User: The target is a GntR family transcriptional regulator from Gemmiger formicilis.

Target sequence: MRGIGTVINRDVVNLARRMDQKFEFTQMIRARGMQPNSDDLRVSRHTADADAAQALNISLDTPVYYICRRVLADNTPVLFSTDIVPCSLFGTTRTDGIDFTRPIFNILDEACGIQVSSTITHLRAAMGDPAVRHALALQHDQALLELSETCYSRLCRPVLRCRTFYTDFF

Starting nanobody: QVQLQESGGGLVQAGGSLRLSCAASGTTFGINDMGWYRQAPGKERELVAGIFSDGFTLYADSVKSRFTISRDNAKNTVYLQMNSLKPEDTAVYYCAAIARGSEDYDYWGQGTQVTVSS

Computed backbone of the complex, before any changes:
Amino acid sequence: MRGIGTVINRDVVNLARRMDQKFEFTQMIRARGMQPNSDDLRVSRHTADADAAQALNISLDTPVYYICRRVLADNTPVLFSTDIVPCSLFGTTRTDGIDFTRPIFNILDEACGIQVSSTITHLRAAMGDPAVRHALALQHDQALLELSETCYSRLCRPVLRCRTFYTDFF
Amino acid sequence: QVQLQESGGGLVQAGGSLRLSCAASGTTFGINDMGWYRQAPGKERELVAGIFSDGFTLYADSVKSRFTISRDNAKNTVYLQMNSLKPEDTAVYYCAAIARGSEDYDYWGQGTQVTVSS
Repeated sequence: MRGIGTVINRDVVNLARRMDQKFEFTQMIRARGMQPNSDDLRVSRHTADADAAQALNISLDTPVYYICRRVLADNTPVLFSTDIVPCSLFGTTRTDGIDFTRPIFNILDEACGIQVSSTITHLRAAMGDPAVRHALALQHDQALLELSETCYSRLCRPVLRCRTFYTDFF
Repeated sequence: QVQLQESGGGLVQAGGSLRLSCAASGTTFGINDMGWYRQAPGKERELVAGIFSDGFTLYADSVKSRFTISRDNAKNTVYLQMNSLKPEDTAVYYCAAIARGSEDYDYWGQGTQVTVSS
């Protein structure tokens, strides 16, 4: 018999449901005749908070990068996102040469050699904490849509935790 | 091209221990992550344990605290220490490896039988 090993990936990638859901927010903004923009990109290094620690299966002492940004429609903030990535995925690579304006999945692939193969996404109504409400320049007590997502590589490793808050613009 | 060779399987009494080894050979530059899967008769193949290039490890809930994965990078070999074995651990155990790069390359061994008698 030919000695070709058969790879069956379905068992590994189905520990959680395979769900990839992305929205093209710039297209939604342009469809309303407005100009999309992004600002306030911040990359910081902290220990993981409780949500990130649980989602990424890491300890609270584990260093992670927080990558935050806003999306605006005609100078009004409409979206605030935080991407959380364990620092160890970058190995000894210095991150000061990494362009964090690029899509995070591309950064994981190119800098870390990690392709996201599946995600688990949760949506709910939320008020957001004061930092989120300040970043979105909220003038009144409106609820936000919160999208929380955990992204998994091959071998079912959680590698990226994303939290995104949307105003009622959407 | 990478070849994976498992060893260390066999018959053991419940409560006993086995140590599985998986040696990688061939063009092994760029192997980042390795792991162990198992498949019992009539069941789906499941991840047992993984070890990643940054030292992160993960385990299926059913084997936590009983199994330990480790790696000897100098030998391109991963180990699975299986303690406190139960009849439910009976399965064919497969080694898997993923190479570094923009494409995912899944390499699999041929499997080694582990049988736990009561």

All structures and binding changes discussed here are computational predictions, not experimental observations.

Numbering each chain sequentially, what do M34V, F52I and D54K do in the nanobody?

Model: In CDR1, M34 grazes target L155. In CDR2, F52 rests against target L155 and R157, while D54 hydrogen-bonds to target S88 and forms a salt bridge with R157. The mutant is predicted to weaken binding greatly, and no reliable pose emerges. Lysine may repel R157, though the three swaps cannot be judged separately.

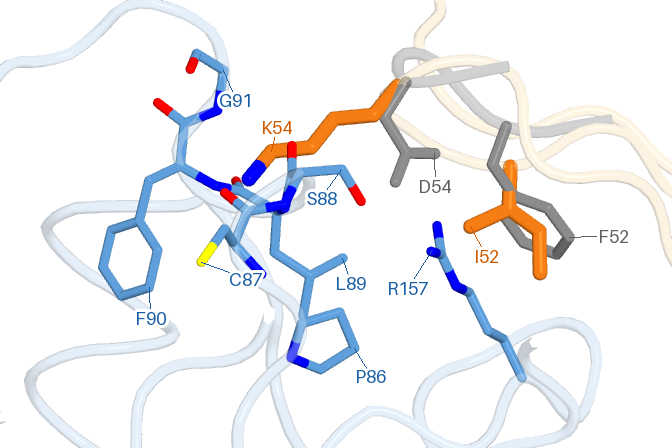
F52I and D54K, overlaid on the starting pose near target S88 and R157, with old side chains gray, new ones orange and target residues blue. These views use one predicted model apiece and draw its polar contacts as dashes; the text follows the consensus of the predictions, so the two can differ.

User: With the starting design as the template, what about G35E and E103I?

Model: G35 in CDR1 lightly touches target L155, and E103 in CDR3 brushes target Q115. This pair is predicted to be strongly deleterious. There is no dependable complex to inspect, but glutamate may fit poorly where a tiny glycine borders a hydrophobic leucine.

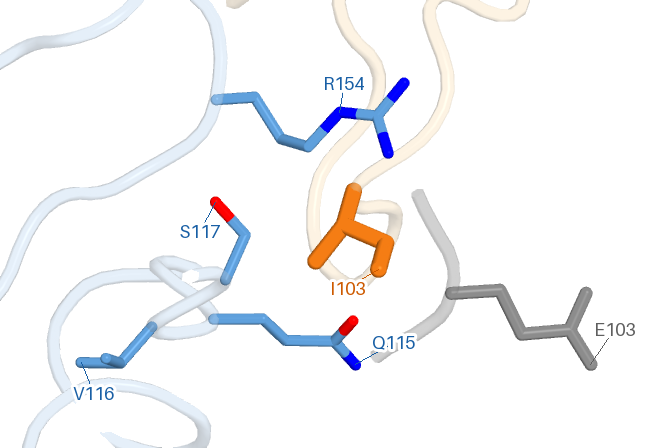
E103I, placed on the template's pose near target Q115 and R154.

User: And D33R, M34Y and D106G?

Model: D33 and M34 skim target L155, while D106 in CDR3 forms a salt bridge with target R154. Together the swaps are predicted to weaken binding sharply, leaving the nanobody's placement uncertain. Glycine cannot keep the salt bridge, and the larger CDR1 residues could add crowding.

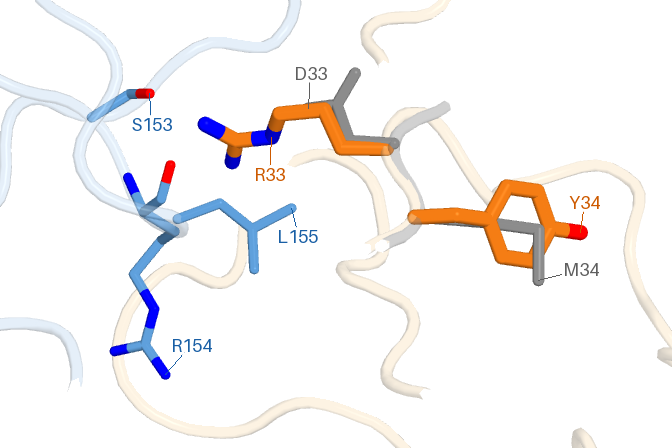
D33R and M34Y, overlaid on the template's pose beside target R154 and L155.

User: How do D54W and L58Y fare?

Model: D54 engages target S88 and R157, and L58, also in CDR2, leans on that same arginine. The mutant is predicted to be highly deleterious, with no convincing pose. Losing the acidic partner of R157 is one plausible cause, and the bulk of the aromatic rings is another.

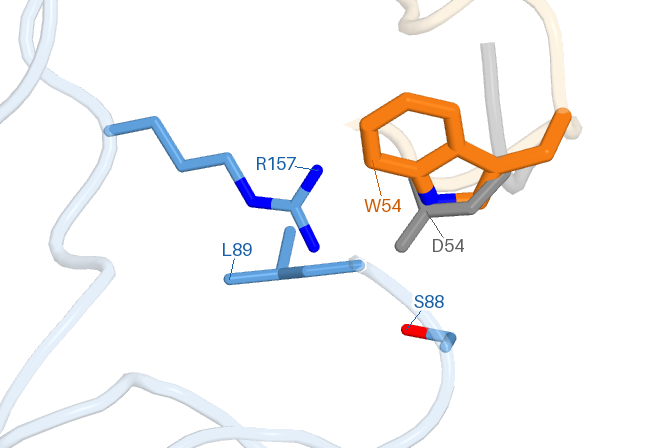
D54W, superimposed on the template's pose near target S88, L89 and R157.

User: What does E103R do alone?

Model: E103 makes only glancing contact with target Q115. The swap is predicted to strengthen binding, so this mutant becomes the template. R103 has no persistent target contact in this model, so the contacts do not explain the gain. Charge reversal might help at longer range.

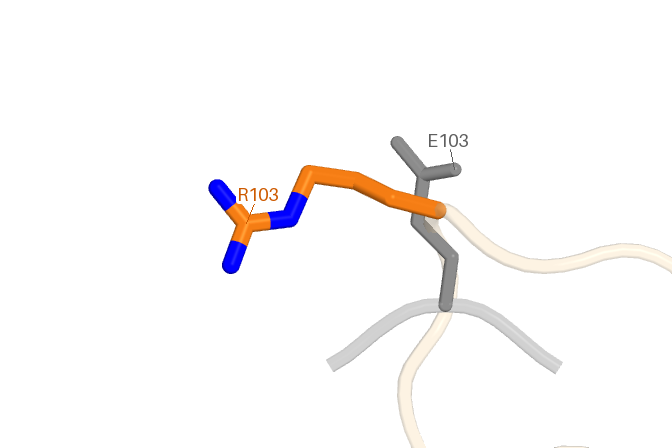
E103R, with the previous nanobody overlaid on the new pose and no target residue close enough to draw.

User: What about D33N?

Model: D33 sits at the fringe of target L155. Changing it is predicted to be deleterious, and the template keeps aspartate. N33 makes the same faint contact, which leaves the cause unclear; the negative charge may suit a target patch bearing arginines.

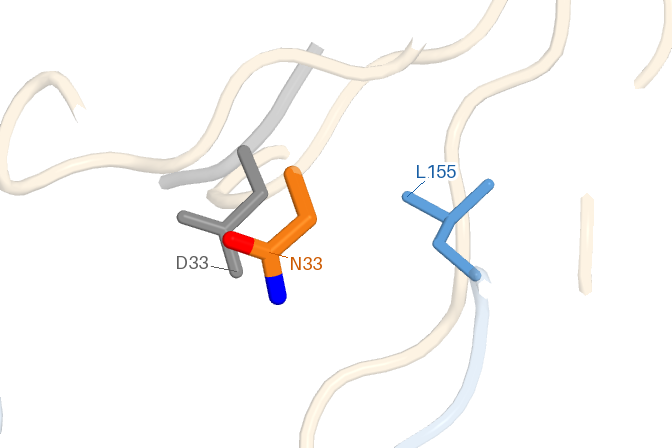
D33N beside target L155.

User: And I98Q?

Model: I98 in CDR3 nestles against target R154 and L155. Glutamine here is predicted to weaken binding substantially. Q98 still lies against both, but the nanobody's framework L47 loses its packing with target L155. A polar amide is probably a poor substitute in the hydrophobic cluster around that leucine.

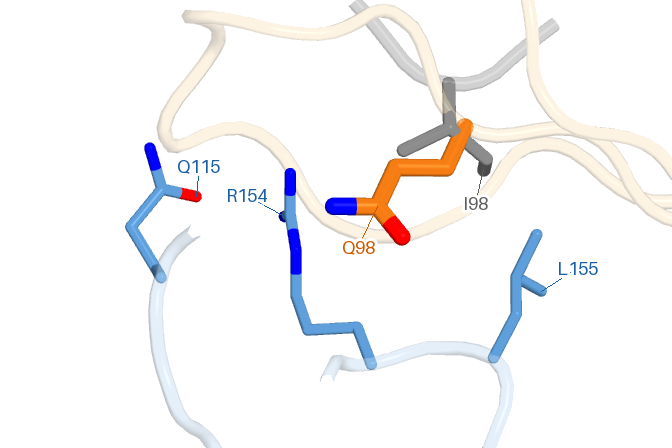
I98Q with target Q115, R154 and L155.

User: What happens with D54V, R100K and D106N?

Model: D54 and D106 pair with target R157 and R154, respectively, and R100 in CDR3 hydrogen-bonds to the backbone of target C112. The combination is predicted to be severely deleterious. No trustworthy pose results, possibly because both salt bridges lose their acids at once.

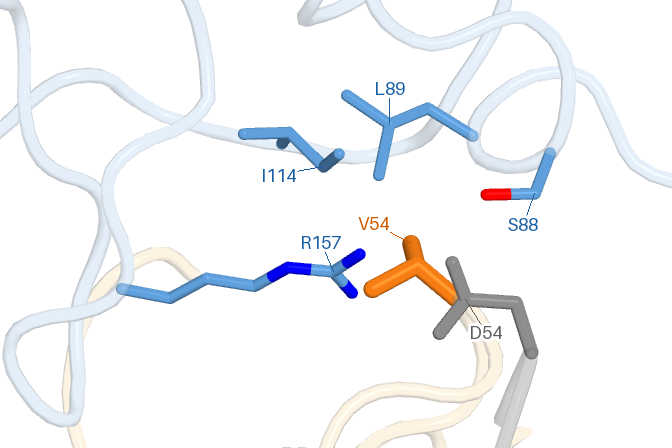
D54V, set on the template's pose near target S88, I114 and R157.

User: Suppose D33N is combined with Y105F?

Model: D33 grazes target L155, whereas Y105 in CDR3 has no consistent target contact. This mutant is predicted to weaken binding, so neither swap is kept. N33 still brushes L155, and F105 just reaches target R154. Since D33N alone is also unfavorable, it may account for the loss.

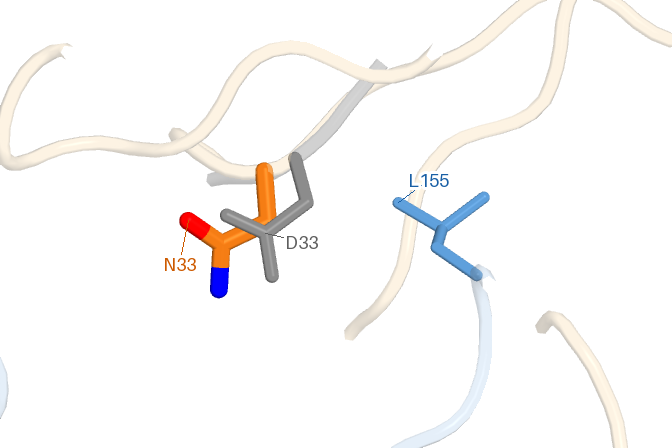
D33N in the double mutant, next to target L155.

User: How about F29S, S53G and Y105F?

Model: These lie in CDR1, CDR2 and CDR3, respectively, and none of the old residues holds a stable contact with the target. The trio is predicted to be beneficial and joins R103 in the template. The new residues make no lasting contacts either. Altered loop shape or flexibility could be responsible, but no single swap can take the credit.

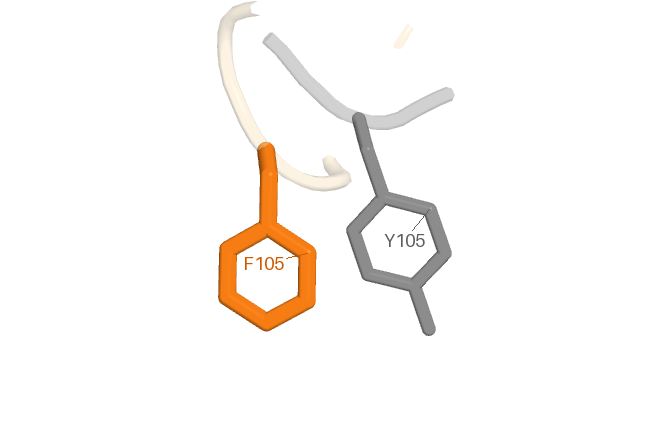
Y105F, with the previous nanobody superimposed on the new pose and no target residue within drawing range.

User: What do F52L, L58Q and D104S do to this template?

Model: F52 lies against target L155 and R157, L58 now rests on target C156, and D104 in CDR3 skims target R154. These swaps are predicted to weaken binding drastically, and the complex has no well-defined arrangement. Removing an aromatic ring and making position 58 polar may erode CDR2's packing.

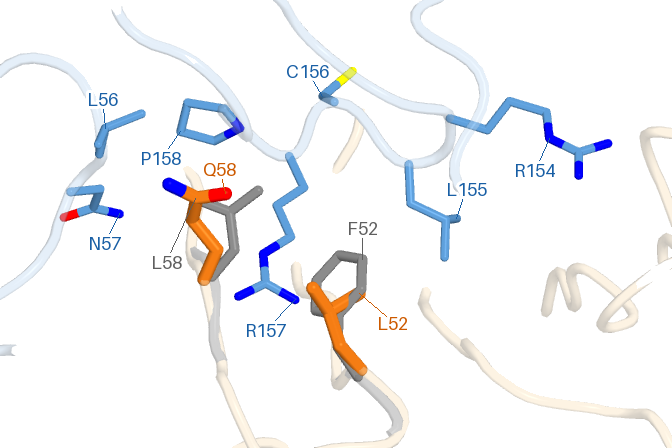
F52L and L58Q, overlaid on the template's pose near target L155, C156 and R157.

User: And F56W with I98W?

Model: F56 in CDR2 packs against target N57, I58 and R157, and I98 against target R154 and L155. The double swap is predicted to be strongly deleterious. Its contacts cannot be assigned reliably, but tryptophan may be too large for one or both sites.

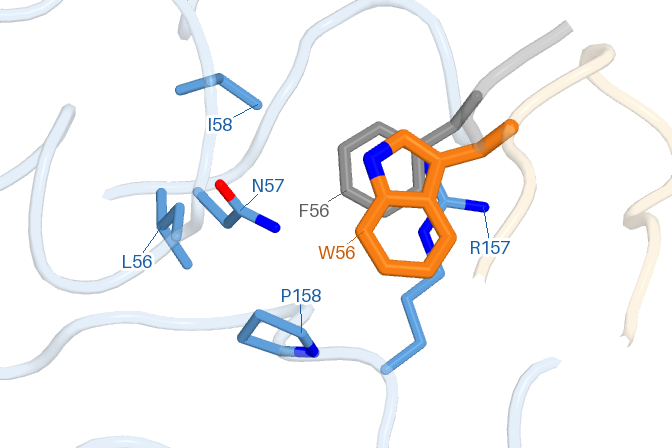
F56W with target N57, I58 and R157.

User: What about F52Y, D54Q and F56Q?

Model: All three old residues meet target R157, the phenylalanines through packing and the aspartate through its charge. Replacing them together is predicted to weaken binding greatly. No credible pose is found, perhaps because the arginine loses both its acidic partner and a neighboring ring.

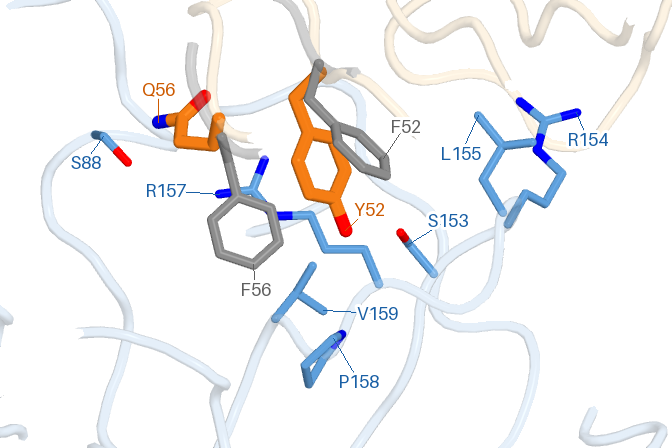
F52Y and F56Q, placed on the template's pose near target S88, L155 and R157.

User: How does a mutant with L58Y, A99W and D104Y compare?

Model: L58 contacts target C156, while CDR3's A99 and D104 only brush target R154. It is predicted to be highly deleterious, with no settled binding geometry. Three added aromatic side chains may overcrowd the interface. Both mutants containing L58Y fare poorly, but neither isolates it.

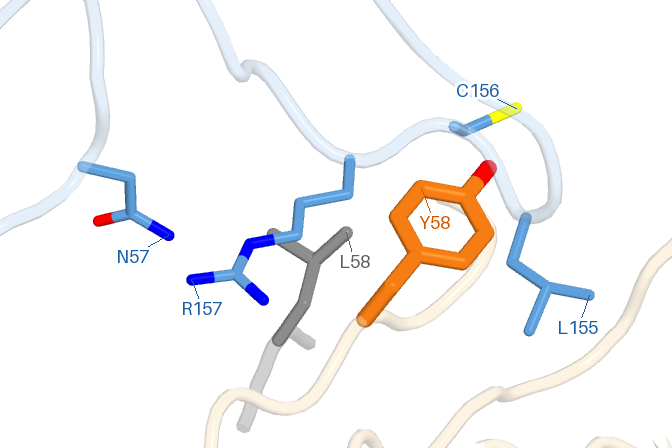
L58Y near target N57, C156 and R157.

User: What do I98V and A99R do?

Model: I98 sits against target R154 and L155, and A99 lightly touches R154. The pair is predicted to strengthen binding, and both swaps enter the template. V98 retains the packing, while R99 gains a hydrogen bond to R154 that involves the backbone. Valine preserves a branched hydrophobic shape, and the loop may settle more favorably, though either swap could drive the gain.

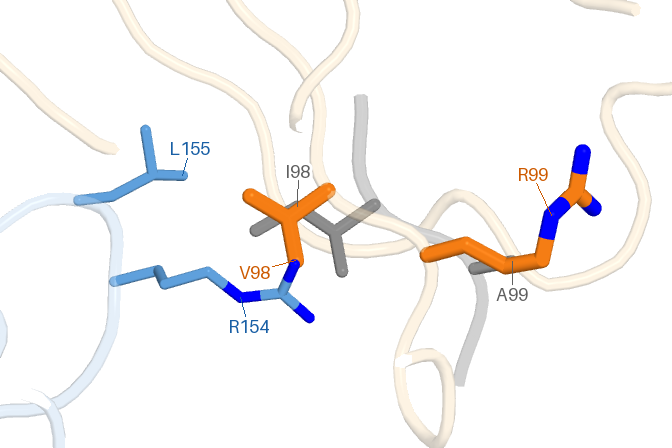
I98V and A99R beside target R154 and L155.

User: And F56Y?

Model: F56 rests on target N57, I58 and R157. The swap is predicted to be neutral, so the template keeps phenylalanine. Y56 maintains that packing and adds hydrogen bonds to target N57 and the backbone of target L56 and N57. These may merely repay the cost of taking water away from the polar groups.

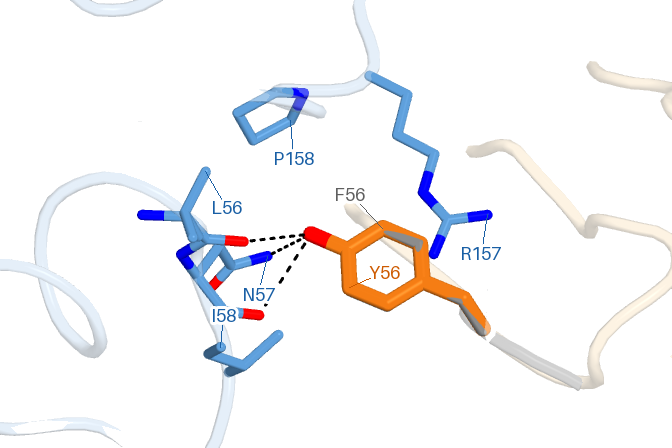
F56Y with target L56, N57, I58 and R157.

User: Which design is best overall?

Model: It carries F29S, S53G, I98V, A99R, E103R and Y105F, which together are predicted to strengthen binding greatly over the start, with a confidently modelled interface.

Its sequence is: QVQLQESGGGLVQAGGSLRLSCAASGTTSGINDMGWYRQAPGKERELVAGIFGDGFTLYADSVKSRFTISRDNAKNTVYLQMNSLKPEDTAVYYCAAVRRGSRDFDYWGQGTQVTVSS

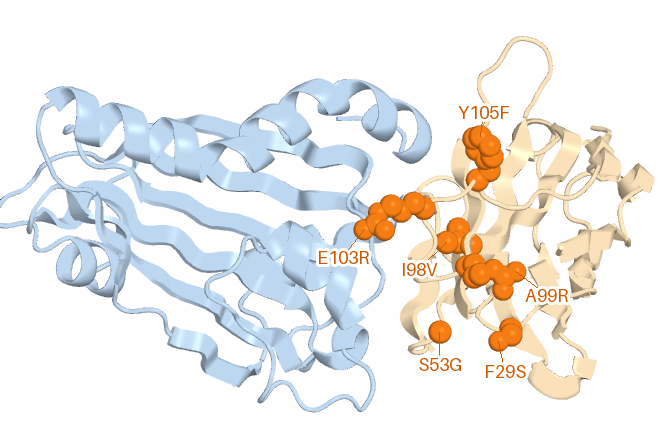
The whole final complex, with the target pale blue, the nanobody pale orange and side chains that differ from the start as orange spheres.

User: What does this target want from a binder?

Model: The predictions favor a hydrophobic cluster flanked by acids, centered on the target stretch from R154 to R157. Nanobody Y37, L47, F52 and V98 surround target L155, while L47 and L58 cover target C156. Nanobody D54 pairs with target R157 and hydrogen-bonds to S88, and nanobody D106 pairs with target R154.

CDR3 extends this interface in the final model. Its R99, S102 and D104 form backbone-mediated hydrogen bonds with target R154, and G101 bonds to the backbone of target G113. Its R100 packs against target I114, although close to the like charge of R157, and R103 now forms a salt bridge with target D109.

The favored side chains are compact and hydrophobic at nanobody position 98, phenylalanine or tyrosine at 56, and aspartate over asparagine at 33. Keeping F52, D54, L58 and D106 also looks prudent, though that evidence comes only from combined swaps. The predictions argue against glutamine at 98, removing the acids that face the target's arginines, or loading this patch with several bulkier aromatic residues.